# Changing an antibody Fv against a Thermocrinis DUF86 protein

An aspartate sits between a glutamine and a run of hydrophobic residues on a mostly helical face of the target, a DUF86 domain-containing protein from Thermocrinis. A script made changes to an antibody Fv modelled against this face. All structures and binding outcomes here were computed, and none was checked by experiment.

Target sequence: MSKKRKDWRLYLLDMLECIKRIENYVEGLSYEQFLMDDKTKDAVVRNIEIIGEAARNIPKEIQTRYSHIPWAEIISTRHVIAHDYFDLDYEIIWSIIVQDIPVLKRELELILKEINNQPSFDL

Starting Fv: VH: EVKLVESGPELKKPGETVKISCKASGFNLIYFAMNWVKQAPGKGLKWMGWITTIWSNPTYADDFKGRFAFSLETSASTAYLQINNLKNEDTATYFCARDERGKFALKYWGQGTTLTVSS VL: DIVMTQAPATLSVTPGDRVSLSCRASQSIGTDLYWYQQKSHESPRLLLKYASTLVSGIPSRFSGSGSGSDFTLTINSVEPEDVGMYYCQNFYNLQITFGGGTKLEIK

A model of the two together, with the target as the first chain:
């Protein structure tokens, strides 16, 4: 018997929670300060990976409906940030934090606003 | 040295398509968002939008949704602006501009590409 | 939907004058305001960031002030090379908006 699949809206909320955590962790930091902060670097990387895993669980139909969001790139972010297990590209990670995360946050918030304005939403 | 070099002047007719390139050197394009700015003859600067470079996620200003497309070819260190179904009002100089790593100050600018659309 | 209003539209001055260019935002933008100079047939050049921080390589005769919705670019002693257009730019809600510009010219 199979377990019921988590409501895909919950994966969107997981992505937003991770974004908010990343924003809190890096608030007020320069890149140089971030680079010297091993705890913050590790916390950010974990939350970026969770964003990718949550995005992978979004149904293909939903990804197609919101195709302006770069789902494939978000899901595969681990491949672009890691050279190997202990060799991460923190310049790429910082670029994701400052460029891509704000745009993704806005797009996810718009999806949630749209969903909340509909009395029912097809599964 | 950070440089942005745009493609040369374009002369087009209404209804045609143009693709303007912006080649980056002196930095890795993948680390910085690329902005596009329009300046019609004798007019001010008008921000068209940007594209992020890791997830290649374009954002367009309201007036530039539809006929305009931003893209990247990171292996060639080049950003592109494509304008479809050209109109006379698209006659302008188009600048690419790079921010400072999530600081929305546009420190580095291309030299501008002049586009003339006339029948 | 921020509107950036610059005044005056044209400013005619004598070299050595102290001049001030106004930029007003339609709502508060904190200090997310940037100033650019554009000389004829050239690309814009960033002068100031965060309303008042002078960019490296920009002459110290340029300064900026203001916060919220009212901002000023000051040129302490205008030089002939300062002729050109001056634009303010805001950043708000992932949007960039330029003001209409002020033309600085020598009498």
């Amino acid at each position: 018997m199979s377990k019921k699949r988590k409501d895909w809206r919950l994966y969107l909320l997981d992505m937003l929670e991770c974004i908010k955590r990343i924003e809190n962790y890096v608030e007020g930091l320069s890149y140089e300060q971030f680079l010297m902060d091993d705890k913050t670097k590790d916390a950010v990387v974990r939350n970026i990976e969770i964003i990718g895993e949550a995005a992978r669980n979004i149904p293909k139909e939903i990804q197609t409906r919101y195709s302006h969001i770069p789902w494939a790139e978000i899901i595969s972010t681990r491949h672009v940030i890691a050279h190997d297990y202990f060799d991460l590209d923190y310049e790429i990670i910082w670029s994701i934090i400052v460029q891509d995360i704000p745009v993704l946050k806005r797009e996810l918030e718009l999806i949630l606003k749209e969903i909340n304005n509909q009395p029912s939403f097809d599964l | 040295e950070v440089k942005l070099v745009e493609s040369g002047p374009e002369l087009k007719k209404p209804g045609e398509t143009v693709k303007i390139s912006c080649k980056a050197s002196g930095f890795n394009l993948i680390y910085f968002a690329m902005n596009w700015v329009k300046q019609a003859p004798g007019k001010g600067l008008k921000w068209m939008g940007w594209i992020t470079t890791i997830w290649s996620n374009p954002t367009y200003a309201d007036d530039f949704k539809g006929r305009f497309a931003f893209s990247l070819e990171t292996s060639a260190s080049t950003a592109y602006l494509q304008i479809n179904n050209l109109k006379n009002e698209d006659t302008a100089t188009y600048f690419c501009a790079r921010d400072e790593r999530g600081k929305f100050a546009l420190k580095y600018w291309g030299q501008g590409t002049t586009l003339t659309v006339s029948s | 939907d921020i509107v950036m209003t610059q005044a005056p539209a044209t400013l005619s001055v004598t070299p050595g004058d102290r001049v001030s260019l106004s930029c007003r935002a339609s709502q508060s933008i904190g200090t997310d305001l940037y100033w650019y100079q554009q000389k004829s047939h050239e690309s814009p050049r960033l002068l100031l960031k965060y309303a008042s921080t002078l960019v490296s390589g920009i002459p110290s005769r340029f300064s900026g002030s203001g916060s919220g919705s009212d901002f000023t670019l000051t040129i302490n002693s205008v030089e002939p090379e300062d002729v050109g257009m001056y634009y303010c730019q805001n950043f708000y809600n992932l949007q960039i908006t330029f003001g209409g510009g002020t033309k600085l010219e020598i009498k």

HC and LC denote the binder's heavy and light chains, numbered sequentially along each chain.

In the starting model, CDR-H2 lay around that aspartate, target D100. HC T52 hydrogen-bonded to it, while HC I54 and W55 covered hydrophobic residues nearby. HC Y31 hydrogen-bonded to target D89, HC R101 formed a salt bridge with target E91, and LC L94 rested on target P102 and R106. This design served as the current lead until a variant outranked it.

## Trial 1: HC I54Y

HC I54Y was evaluated and was predicted to hurt binding. The isoleucine had packed against target I92 and I96, whereas the tyrosine variant could not be placed with confidence. A large aromatic ring may have needed more room than this patch offered. The starting design stayed.

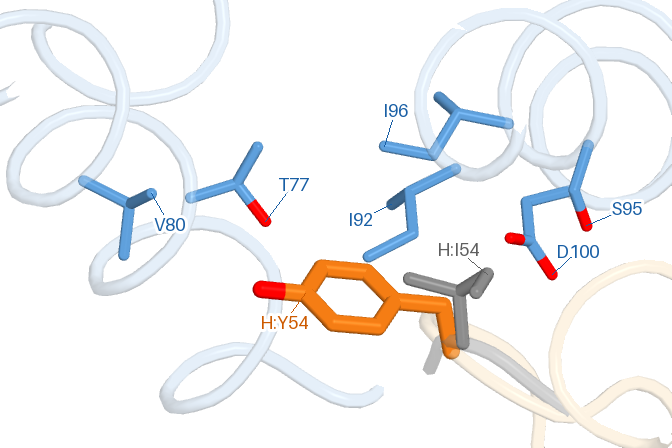
HC I54Y near target I92, I96 and D100, with the old side chain gray, the new one orange and target residues blue. The close-ups each come from a single predicted structure, whose polar contacts are dashed; the description keeps to bonds found in a majority of the models.

## Trial 2: HC T53V

The HC T53V change weakened predicted binding and was dropped. The threonine had only grazed target Q99, yet the variant's position was uncertain. So little contact does not explain the loss. Valine has nearly the same shape as threonine, so the missing hydroxyl may have mattered.

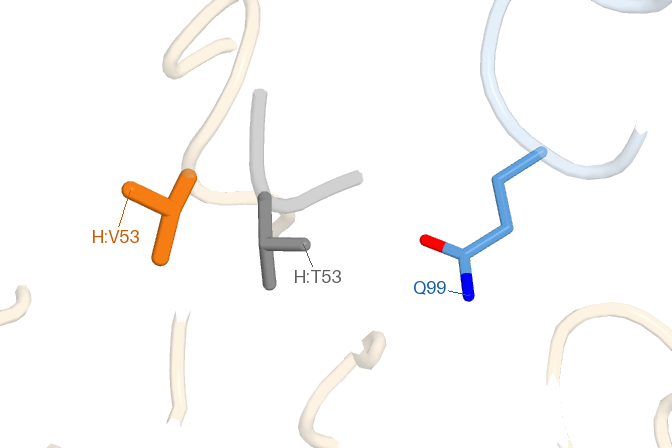
HC T53V beside target Q99.

## Trial 3: HC T52L/W55F

Modelled with the target, HC T52L/W55F appeared to be a weaker binder and was set aside. HC T52 had hydrogen-bonded to target D100. HC W55 had hydrogen-bonded to target T77 and covered a broad surface including I74, I96 and L104. Neither new side chain can donate a hydrogen bond, but with both changed and no reliable complex, the blame could not be divided.

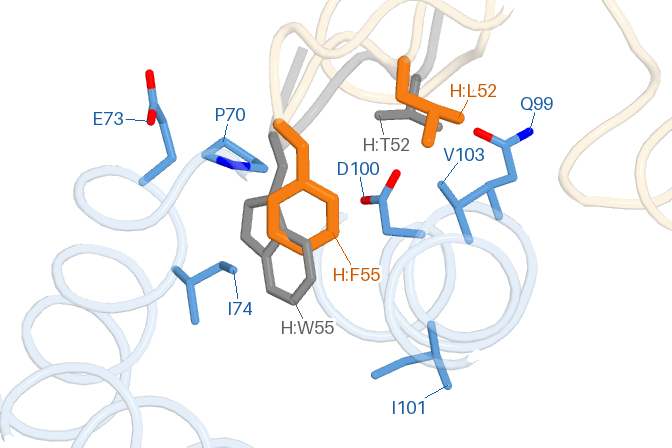
HC T52L/W55F among target P70, I74, Q99 and D100.

## Trial 4: HC Y31W

For HC Y31W, predicted binding decreased. The tyrosine had packed on target E91 and I92, hydrogen-bonded to D89, and made backbone hydrogen bonds with S95 and Q99. The variant had no dependable binding mode. Tryptophan is bulkier and lacks the hydroxyl that probably reached target D89, so tyrosine was retained.

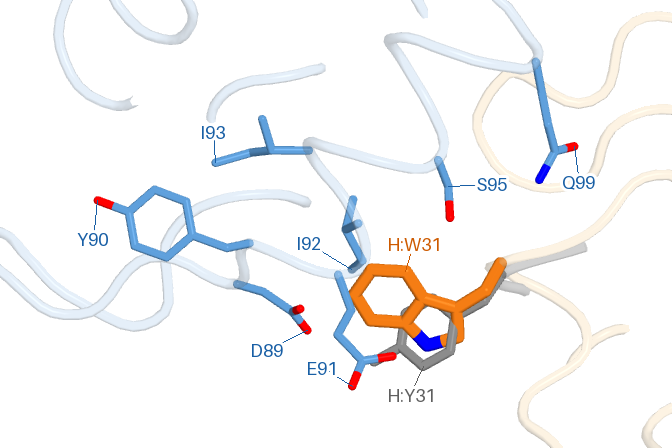
HC Y31W laid onto the earlier design's pose, near target D89, E91 and I92.

## Trial 5: HC N57L

The binder with HC N57L was predicted to be far stronger than the current lead. Asparagine had packed only on target P70. Leucine kept that contact and also reached target D100, V103 and L104, suggesting that it filled a largely nonpolar space. HC I54 gained contact with target D100, while HC W55 left P70. This variant became the current lead.

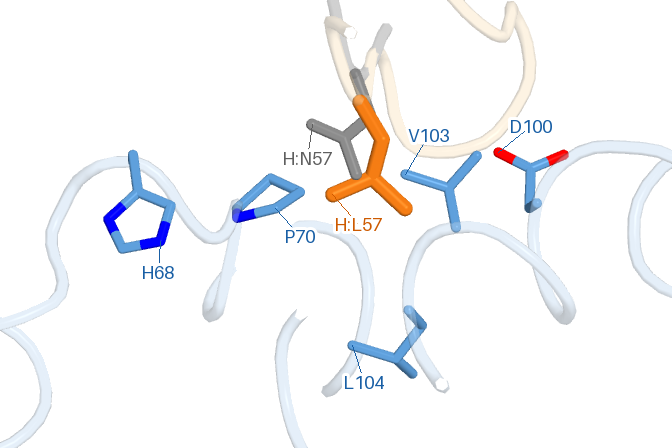
HC N57L beside target P70, D100, V103 and L104.

## Trial 6: HC F32S/W55K

When HC F32S/W55K was evaluated, predicted binding fell sharply. HC F32 had scarcely met target Q99, whereas HC W55 had lain against I74, I96, I101 and L104. No convincing complex emerged. Burying a charged lysine there would probably be costly, although the phenylalanine may also have supported its own loop. Neither change was kept.

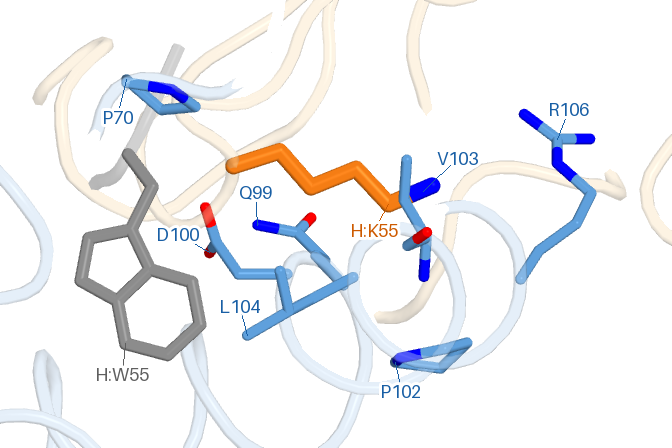
HC W55K laid onto the earlier design's pose, near target D100, V103 and L104.

## Trial 7: HC L57Q

The HC L57Q change hurt predicted binding. Glutamine still packed on target P70 and V103, and it hydrogen-bonded to both the side chain and backbone of D100. However, it lost leucine's packing on target D100 and L104, and HC I54 also lost its contact with D100. A polar group must shed water to enter an interface, and the new bonds apparently did not repay that cost and the lost packing. Leucine stayed.

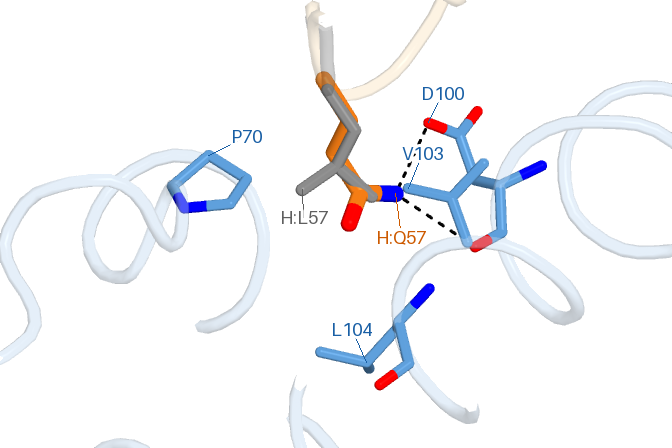
HC L57Q beside target P70, D100, V103 and L104.

## Trial 8: HC T53Y

In the modelled complex, HC T53Y seemed a much weaker binder. The threonine had brushed target Q99 and D100, and the variant could not be positioned reliably. Those light contacts again explained little. Since valine had also fared poorly, the loop may need a residue that is both small and polar here. The current lead stood.

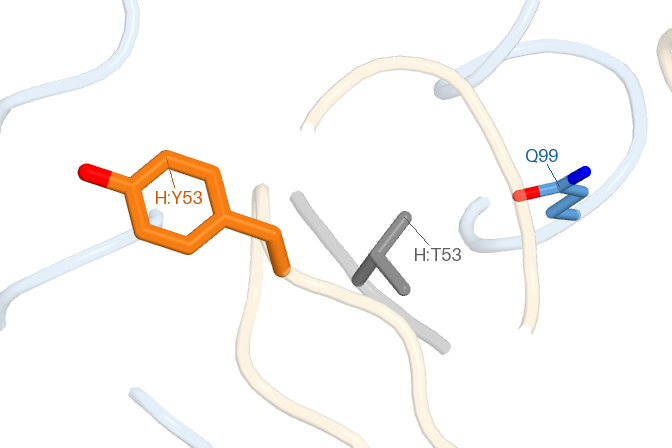
HC T53Y beside target Q99.

## Trial 9: HC I54V

Predicted binding increased with HC I54V. Valine, one carbon smaller, kept the packing on target I92 and I96 but gave up S95 and D100. HC I30 now reached target I92 as well. Together with the tyrosine result, this suggested a tight space where a smaller side chain let the loops settle better. The variant became the current lead.

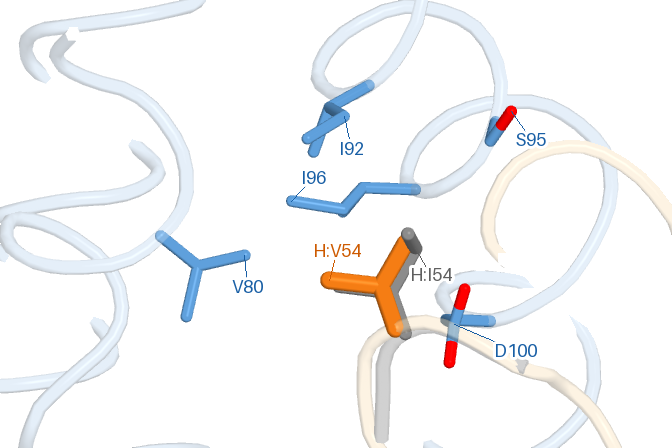
HC I54V near target I92, S95, I96 and D100.

## Trial 10: HC L57R

With HC L57R, the binder was predicted to be far weaker than the current lead. Leucine had packed on target P70, D100, V103 and L104, and the arginine variant found no clear placement. Although target D100 offered an opposite charge, a long charged side chain probably suited the nonpolar surroundings poorly. The change was discarded.

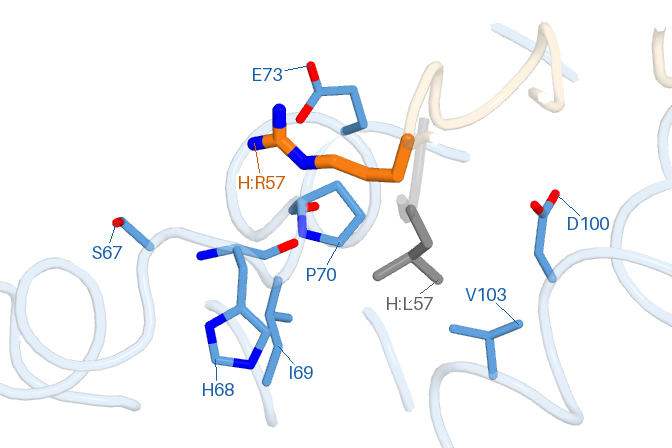
HC L57R near target P70, E73, D100 and V103.

## Trial 11: HC W55I/R101W

Evaluation of HC W55I/R101W predicted a large loss of binding, and both changes were dropped. Isoleucine is hydrophobic but lacks the broad ring of HC W55 and its hydrogen bond to target T77. Replacing HC R101 removed the partner for a salt bridge with target E91 and hydrogen bonds to the E91 backbone and S95. The resulting model was unreliable, and either change could have been responsible.

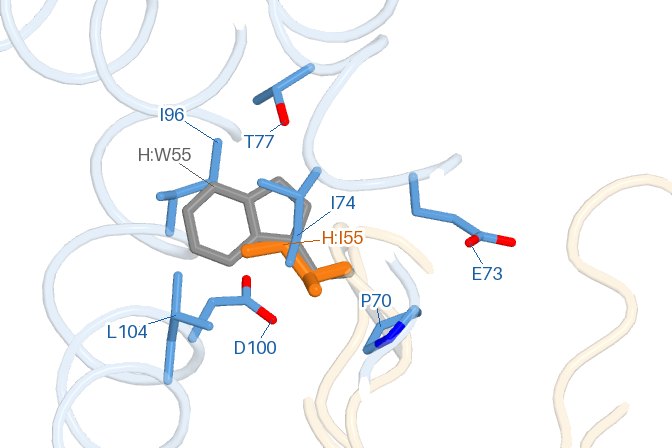
HC W55I among target I74, T77, I96 and L104.

## Trial 12: HC Y31N/W55D

The HC Y31N/W55D pair greatly weakened predicted binding and left the complex poorly defined. Asparagine is probably too short to reproduce tyrosine's packing on target I92 and its bond to D89. Aspartate would bring negative charge to where HC W55 had touched target E73 and D100. Both explanations were plausible, but the trial could not separate them. The current lead was unchanged.

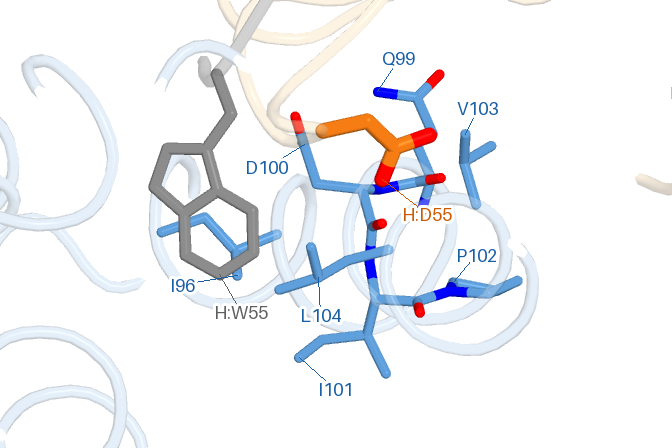
HC W55D laid onto the earlier design's pose, near target I96, D100 and L104.

## Trial 13: HC L57N

The HC L57N variant, which restored the starting residue, was modelled as a much weaker binder. Asparagine kept target P70 and hydrogen-bonded to E107, but lost D100, V103 and L104. HC A33 also traded its backbone hydrogen bond with target Q99 for packing. As with glutamine, a new polar bond seemed a poor substitute for nonpolar contact, so leucine remained.

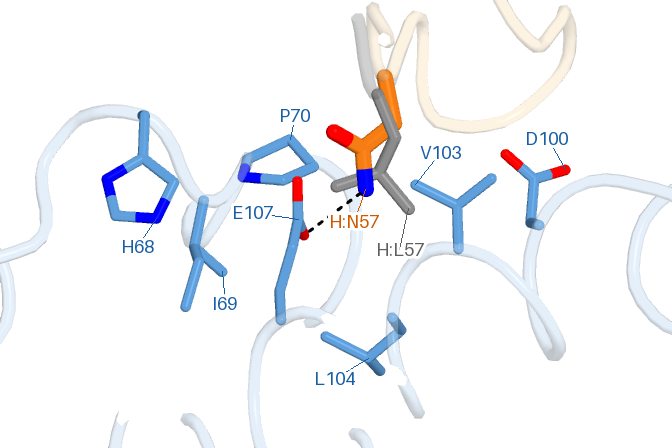
HC L57N near target P70, V103, L104 and E107.

## Trial 14: HC I30N/S56G

For HC I30N/S56G, predicted binding rose. HC N30 kept the packing on target I92 and added a backbone hydrogen bond with S95. HC G56, like the serine before it, hardly met target P70 and D100, though glycine may have eased the loop's turn.

Elsewhere, HC T53 gained side-chain and backbone hydrogen bonds with target Q99, while HC Y31 and A33 lost their backbone bonds to it. HC Y31 also gained packing on target D89. Neither change could be credited alone, and both entered the current lead.

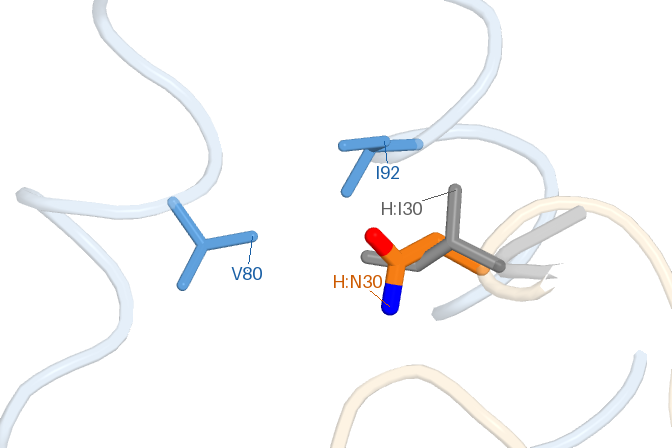
HC I30N near target V80 and I92.

## Trial 15: HC T52F

The binder carrying HC T52F was predicted to be far weaker than the current lead and was not kept. Threonine had packed on target Q99, D100 and V103 while hydrogen-bonding to D100. The variant gave no trustworthy complex. Phenylalanine, like the leucine tried earlier, adds bulk and removes the hydroxyl, and either could disturb this close fit.

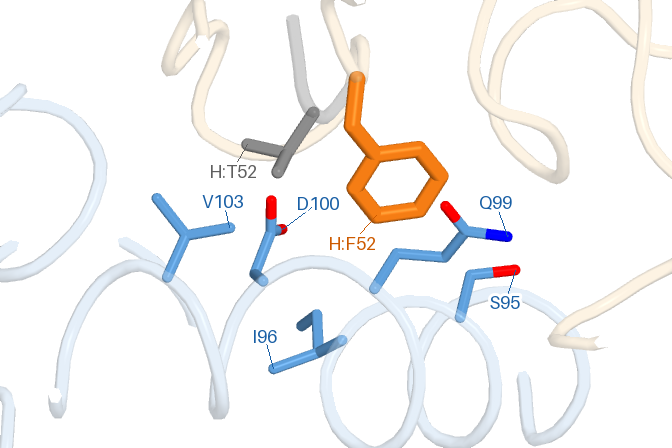
HC T52F near target Q99, D100 and V103.

## The final design and what the target wants

The best design overall carried HC I30N/I54V/S56G/N57L. It was predicted to bind far better than the start, with a confidently modelled interface.

Final Fv: VH: EVKLVESGPELKKPGETVKISCKASGFNLNYFAMNWVKQAPGKGLKWMGWITTVWGLPTYADDFKGRFAFSLETSASTAYLQINNLKNEDTATYFCARDERGKFALKYWGQGTTLTVSS VL: DIVMTQAPATLSVTPGDRVSLSCRASQSIGTDLYWYQQKSHESPRLLLKYASTLVSGIPSRFSGSGSGSDFTLTINSVEPEDVGMYYCQNFYNLQITFGGGTKLEIK

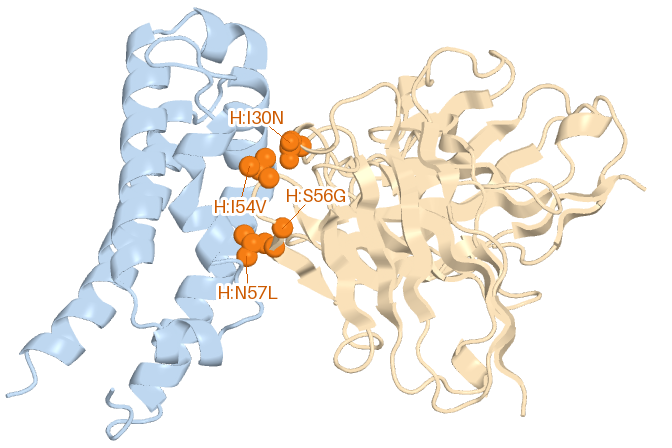
The whole final complex, with the target pale blue, the binder pale orange and side chains that differ from the start as orange spheres.

The predictions favor a CDR-H2 with closely fitted hydrophobic side chains: leucine at HC 57 against target P70, V103 and L104, and a compact valine at HC 54 against target I92 and I96. They favor small, polar threonines at HC 52 and 53, hydrogen-bonded to target D100 and Q99 respectively. Tryptophan at HC 55 covered target I74, I96 and L104 and bonded to T77. Every variant lacking it fared worse, though it was never changed alone.

Around this core, the models favor tyrosine at HC 31 for target D89, and HC N30 and G56 as a pair. HC R101 paired with target E91 and LC L94 packed on target P102, V103 and R106, but neither was tested individually.

The predictions argue against aromatic bulk at HC 52 to 54, tryptophan at HC 31, and polar or charged residues at HC 57, even when these add hydrogen bonds.